Student: The target is a bacterial type II toxin-antitoxin system RelE/ParE family toxin.

Target sequence: MYRKVTFYTTSDGKCPVAEFIDSQPAKVAQKIAWVLKAVQEIEKVPKTYFKKLSDTDFYEVRIELGGNIYRLLGFFHNGNIVILTNGFQKKTQKTPKSEIEVCEARMKDFLKRSKENGK

Starting nanobody sequence: QLQLVETGGGLVKPGGSLRLSCVVSGFALNFYEMAWVRQAPGKELEWVSSINSGTDSTYYEDSVKGRFTISTDNAKNTLYLQMSSLKPEDTAVYYCARYTTNLGDRRYWGQGTQVTVSS

This is the structural model for those sequences.
């Protein structure tokens, strides 16, 4: 296993990525899980599944099924841990600025709370 | 459909041991923080232990530290709680849950397994 993937949790216990996945049809949720397994287990993950966003420290998990496009955003923590912060269905060719801003805010929250808890 | 099924409860004498199991279907538990929560007769719900397989992090309520061990088997999609040195105050229904800090949110909980420690 080359990476460990986990989901960001808000201070009040919500998990936005989990809620996104739970809102999808079962076949989409299964495809997302399959891509997340590939991100964990493949040394050089094809860019069709996992790609660094230009000019950021953020990464994009990339899922396609039946002509629909889904993205999960996140960041690396402690070398090989990938923390996923938000998911969305992509409507345009570019990742929306608003989703990148959500990822950044959640990364800052994660890092702040990790320092406070000694994680 | 999401399902969490606890087994392994029972009647045990003080100082005894039990291993609780929770078989999960409908999601891959290794991507989520998982928890054991208990409720003694006439008492409020009490968080016992949680595990994040992605970060290899485990957490315990103070009264169970050194006696209980939480673990997962990701290949079997199963959560465990190894309980040792059991005391009468450990008597409760034990629930397996996909963790939230809001213990009133029981959407992703099992039906529970009874543990009775009787002198």

Tutor: The structures are modeled, so every effect on binding is a prediction, not a measurement.

Student: What does G54I do in the binder's CDR2?

Tutor: It is predicted to weaken binding. G54 just grazes the target's strand residues K4, V5, T6 and I81, and with isoleucine the model finds no reliable placement for the binder. Glycine has no side chain, so the spot may lack room for a branched one.

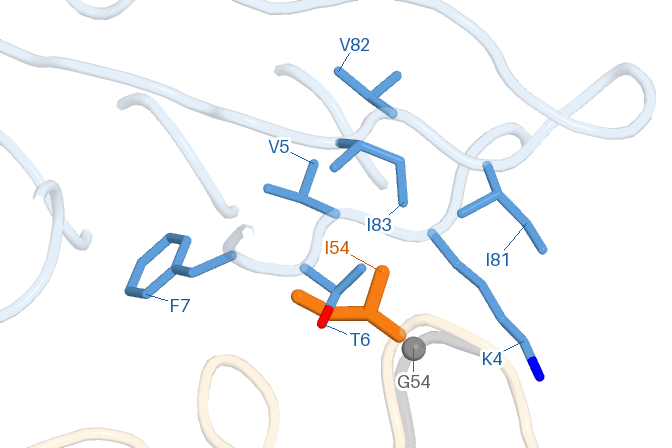
G54I overlaid on the template's pose, with the old residue gray, the new side chain orange, and target residues including K4, V5, T6 and I81 blue. Only one of the repeated predictions is pictured each time, with dashes for its possible hydrogen bonds; some don't hold up in repeat predictions, and the text doesn't count them.

Student: And G54W, at the same position?

Tutor: That is also expected to reduce affinity, so the starting design remains our template. The binding pose becomes uncertain, plausibly because tryptophan's double ring cannot fit where glycine lies against the target's strands.

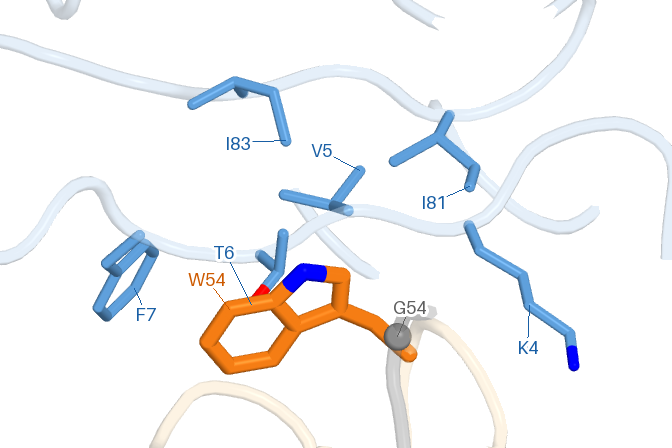
G54W overlaid on the template's pose, near target K4, T6, F7 and I81.

Student: How does T101R in CDR3 fare?

Tutor: The calculation favors it, and it becomes the template. Threonine rests against target G13 and hydrogen-bonds to the backbone of D12 and G13 in that loop. Arginine keeps the packing, loses those bonds and brings its positive charge near target R113. These contacts do not explain the gain.

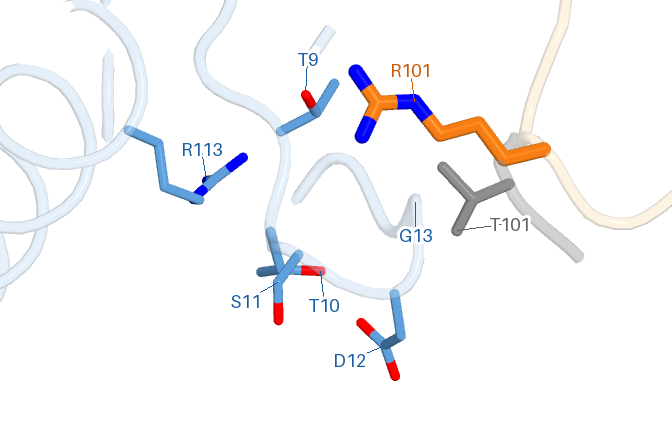
T101R beside target T9, D12, G13 and R113.

Student: What about N30Y in CDR1?

Tutor: It is predicted to diminish binding sharply. The binder's N30 only brushes target V5 and Q40, and the tyrosine variant has no dependable pose. A bulky ring may be too much for this spot.

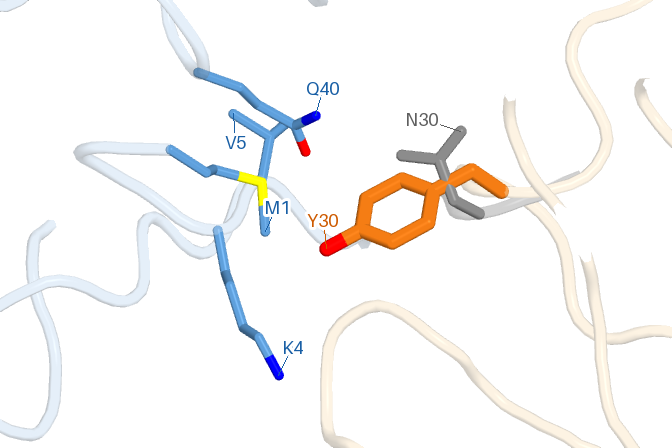
N30Y with target M1, K4, V5 and Q40.

Student: Y32F removes a hydroxyl from CDR1. What follows?

Tutor: The variant is less likely to bind, by the model. Y32 lies against target F7 and A18, whereas phenylalanine leaves the binder's placement in doubt. The hydroxyl seems to matter, although no hydrogen bond to the target accounts for that.

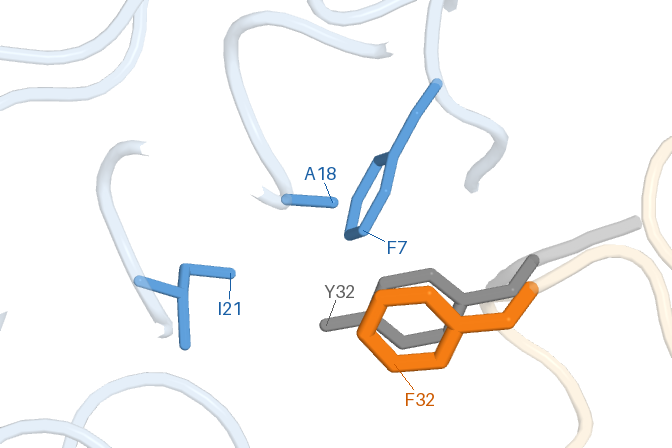
Y32F with target F7, A18 and I21.

Student: What happens next door with F31Q?

Tutor: Affinity is expected to fall greatly. The binder's F31 nestles among V5 and F7 on a target strand and L36 and Q40 on a helix. With glutamine, no convincing complex emerges. A flexible, polar amide is probably a poor substitute for a ring on this largely hydrophobic patch.

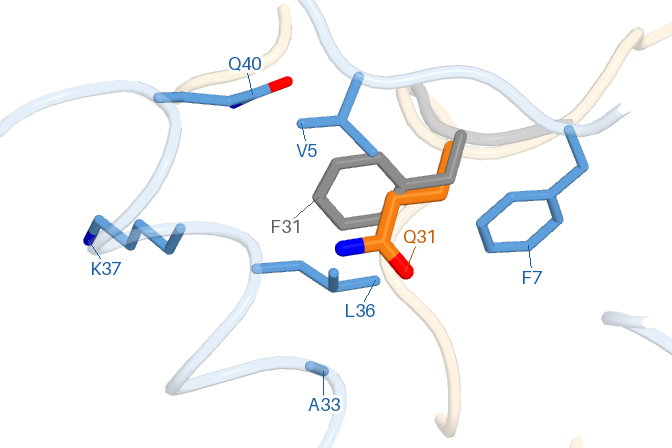
F31Q overlaid on the template's pose, among target V5, F7, L36 and Q40.

Student: And if the change is Y32V?

Tutor: The calculation strongly disfavors it, and the pose is again unresolved. Valine is hydrophobic but short, and probably cannot cover target F7 and A18 as tyrosine does. Since phenylalanine costs less, both ring and hydroxyl appear to contribute.

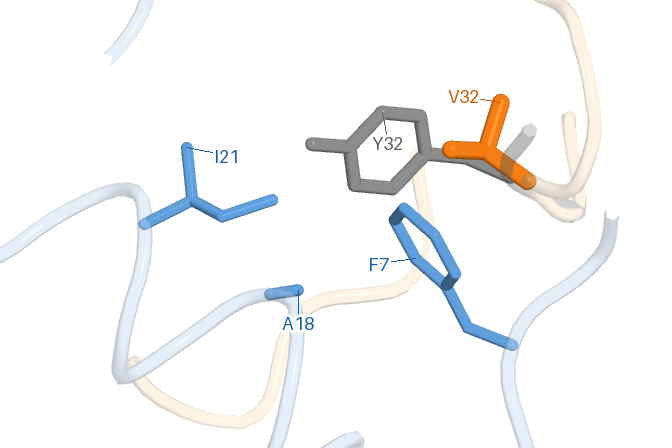
Y32V overlaid on the template's pose, near target F7, A18 and I21.

Student: Back in CDR3, what does R101Y do?

Tutor: It is predicted to weaken binding severely. Arginine touches target G13 and sits near R113, while tyrosine yields no trustworthy pose. Removing the like charge is evidently not enough, and a rigid ring may suit this target loop less than a flexible chain.

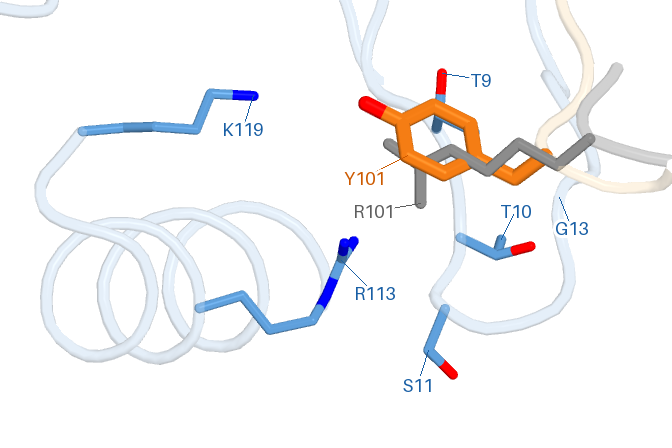
R101Y with target T9, S11, G13 and R113.

Student: How about N52K in CDR2?

Tutor: Predicted binding is essentially unchanged, and the template keeps asparagine. N52 hydrogen-bonds to target T6, whereas lysine finds no lasting partner. The binder's R101 also loses its packing against target G13. Those contacts seem dispensable here.

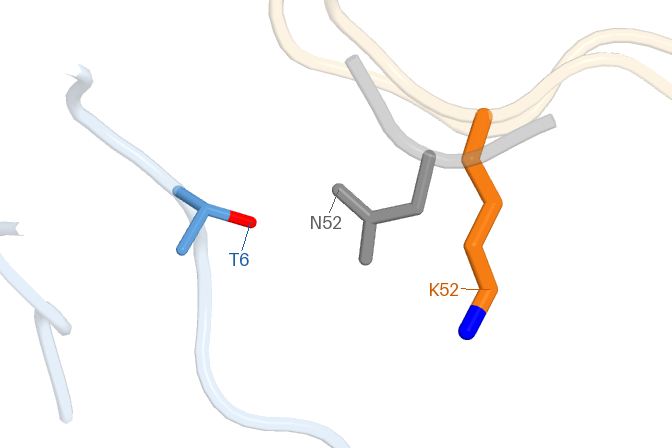
N52K beside target T6.

Student: What comes of F31Y in CDR1?

Tutor: The model finds it about as likely to bind, so F31 stays. Tyrosine preserves the packing against target V5, F7, L36 and Q40. It adds a hydrogen bond to Q40, and its backbone bonds to T6 and to the backbone of F7. The ring seems to be what counts, perhaps because new hydrogen bonds must repay the cost of shedding water.

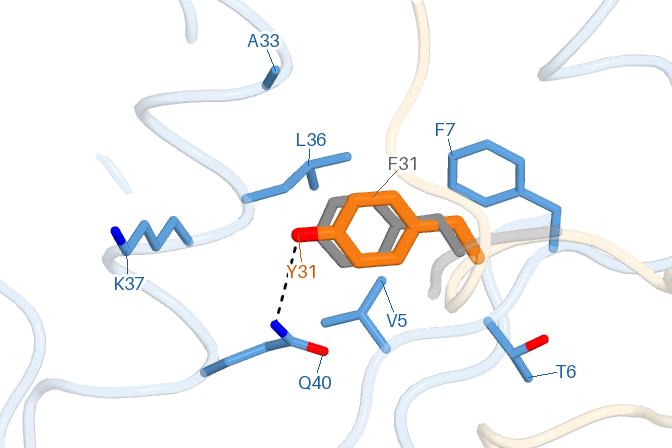
F31Y among target V5, T6, F7, L36 and Q40.

Student: What does the trial of T55L in CDR2 show?

Tutor: It is predicted to boost binding greatly, and it joins R101 in the template. Going into this trial, T55 has no consistent contact with the target. Leucine settles against target T6 and I81, and the binder's F31 gains a backbone-to-backbone hydrogen bond with target F7. The longer, nonpolar side chain probably buries strand surface that threonine covers poorly.

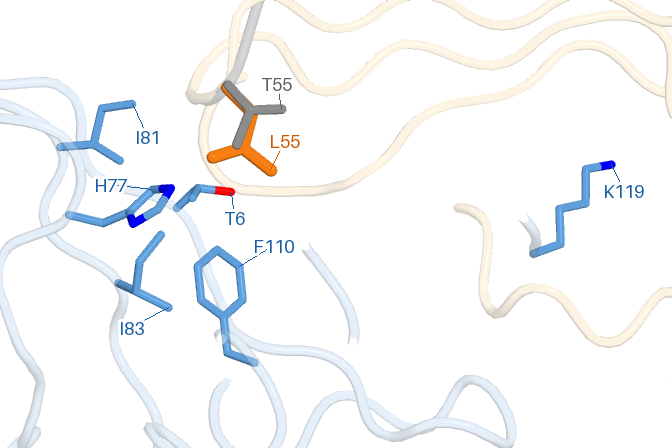
T55L with target T6, I81, I83 and F110.

Student: With leucine now beside it, how does G54I fare?

Tutor: It is expected to reduce affinity drastically. Glycine still skims target K4, V5, T6 and I81, and isoleucine again leaves no credible pose. The apparent shortage of room persists in this template.

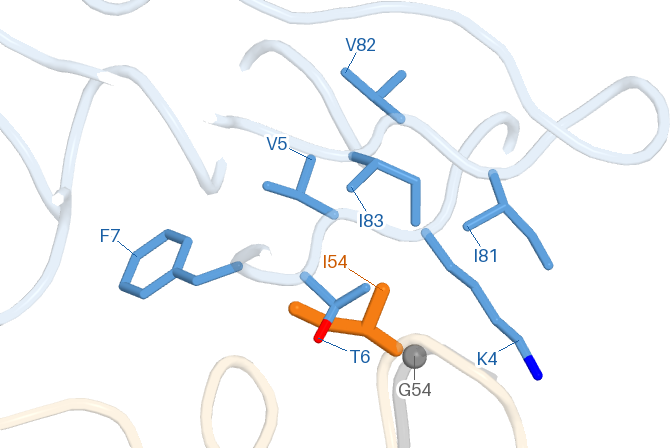
G54I overlaid on the L55 template's pose, near target K4, V5, T6 and I81.

Student: And G54K?

Tutor: That variant is far less likely to bind, by the model, which cannot place it with confidence. Branched, aromatic and now flexible charged side chains all lose to glycine. This suggests a tight approach to the target's strands, or a backbone turn that only glycine adopts easily.

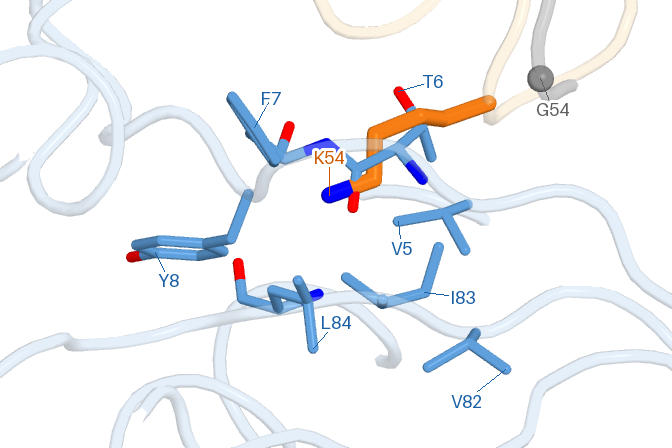
G54K overlaid on the template's pose, near target V5, T6, F7 and I83.

Student: What is the effect of N30E in CDR1?

Tutor: It is expected to enhance affinity and is carried into the template. Where asparagine only grazes target V5 and Q40, glutamate hydrogen-bonds to Q40, plausibly because its extra carbon gives it the reach. Meanwhile, the binder's F31 gains packing against target K37 and loses its backbone bond to F7, so a small shift of the loop may also contribute.

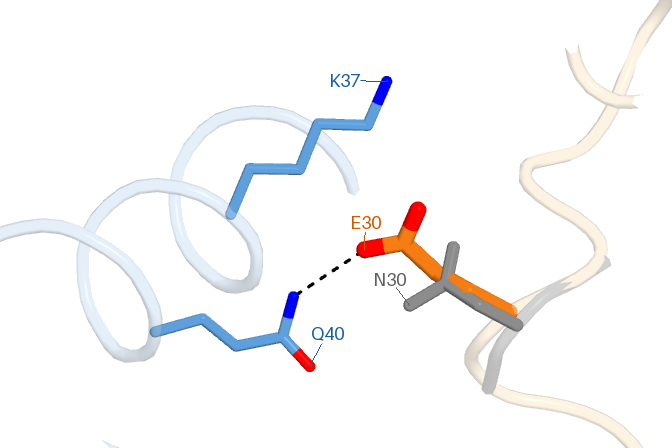
N30E beside target K37 and Q40.

Student: What about S57E in CDR2?

Tutor: The calculation disfavors it. Serine makes no persistent contact, while glutamate lies against target K119, and the binder's F31 regains its backbone bond to target F7. The contacts leave the loss unexplained, a reminder that touching more of the target need not help.

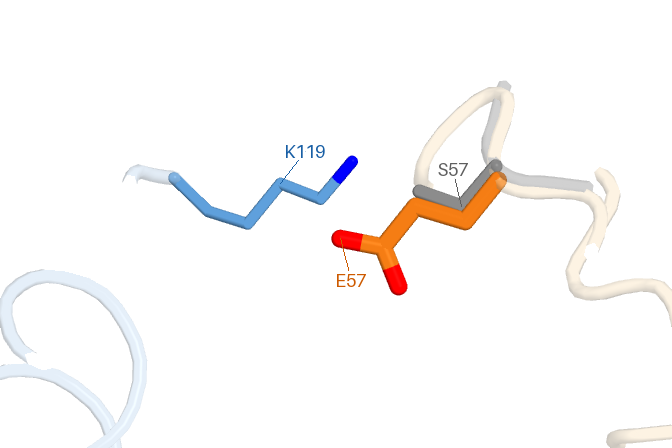
S57E beside target K119.

Student: And R101N in CDR3?

Tutor: It is predicted to diminish binding. In the current template, R101 hydrogen-bonds to target T9 and rests on G13, still close to R113. Asparagine makes only glancing contact with target S11 and G13. Arginine's length and flexibility may outweigh the charge repulsion, which would also fit its advantage over threonine and tyrosine.

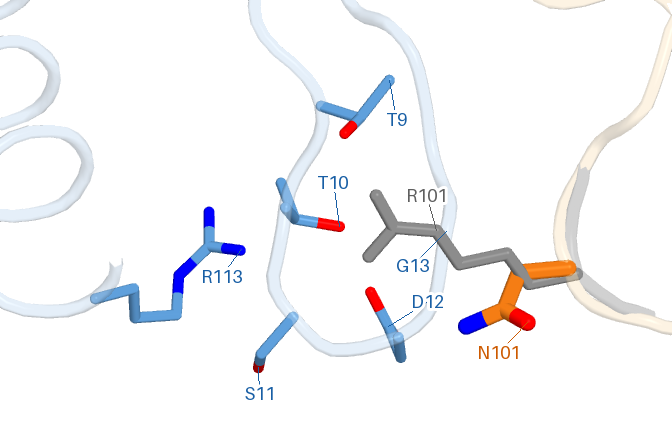
R101N with target T9, S11, G13 and R113.

Student: Which design ranks best overall?

Tutor: The one carrying N30E, T55L and T101R. It is predicted to bind far more strongly than the start, and its interface is modeled with confidence.

Its sequence is: QLQLVETGGGLVKPGGSLRLSCVVSGFALEFYEMAWVRQAPGKELEWVSSINSGLDSTYYEDSVKGRFTISTDNAKNTLYLQMSSLKPEDTAVYYCARYTRNLGDRRYWGQGTQVTVSS

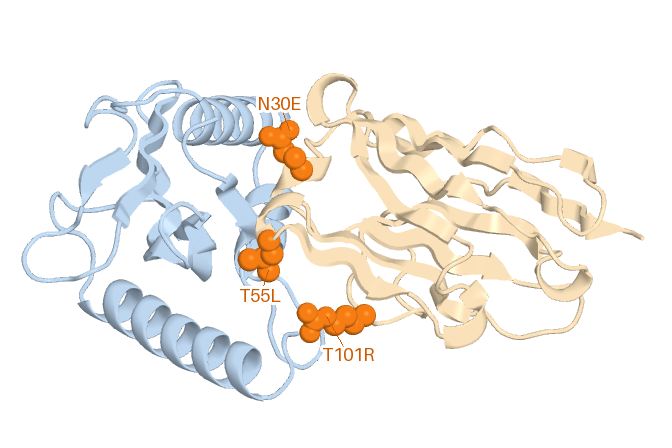
The whole final complex, with the target pale blue, the binder pale orange, and the side chains of binder E30, L55 and R101 as orange spheres.

Student: So what does this target want from a binder?

Tutor: In CDR1, the predictions favor phenylalanine or tyrosine at 31, against target V5, F7, L36 and Q40, and tyrosine at 32, against F7 and A18. Glutamate at 30 supplies a hydrogen bond to target Q40. In CDR2 they favor glycine at 54 and a hydrophobic leucine at 55, covering target T6 and I81. In CDR3 they favor a long, flexible arginine at 101, reaching target T9 and G13.

The modeled interface also has salt bridges from binder D56 to target K4 and from binder R98 to target D22, which binder Y108 hydrogen-bonds as well, though no trial tests these positions. Binder position 52 accepts asparagine or lysine.

On the binder, the predictions argue against adding bulk at 54, placing tyrosine at 30 or 101, shortening 101, or putting glutamate at 57. They also disfavor losing the hydroxyl at 32 and, more strongly, losing the ring at either 31 or 32.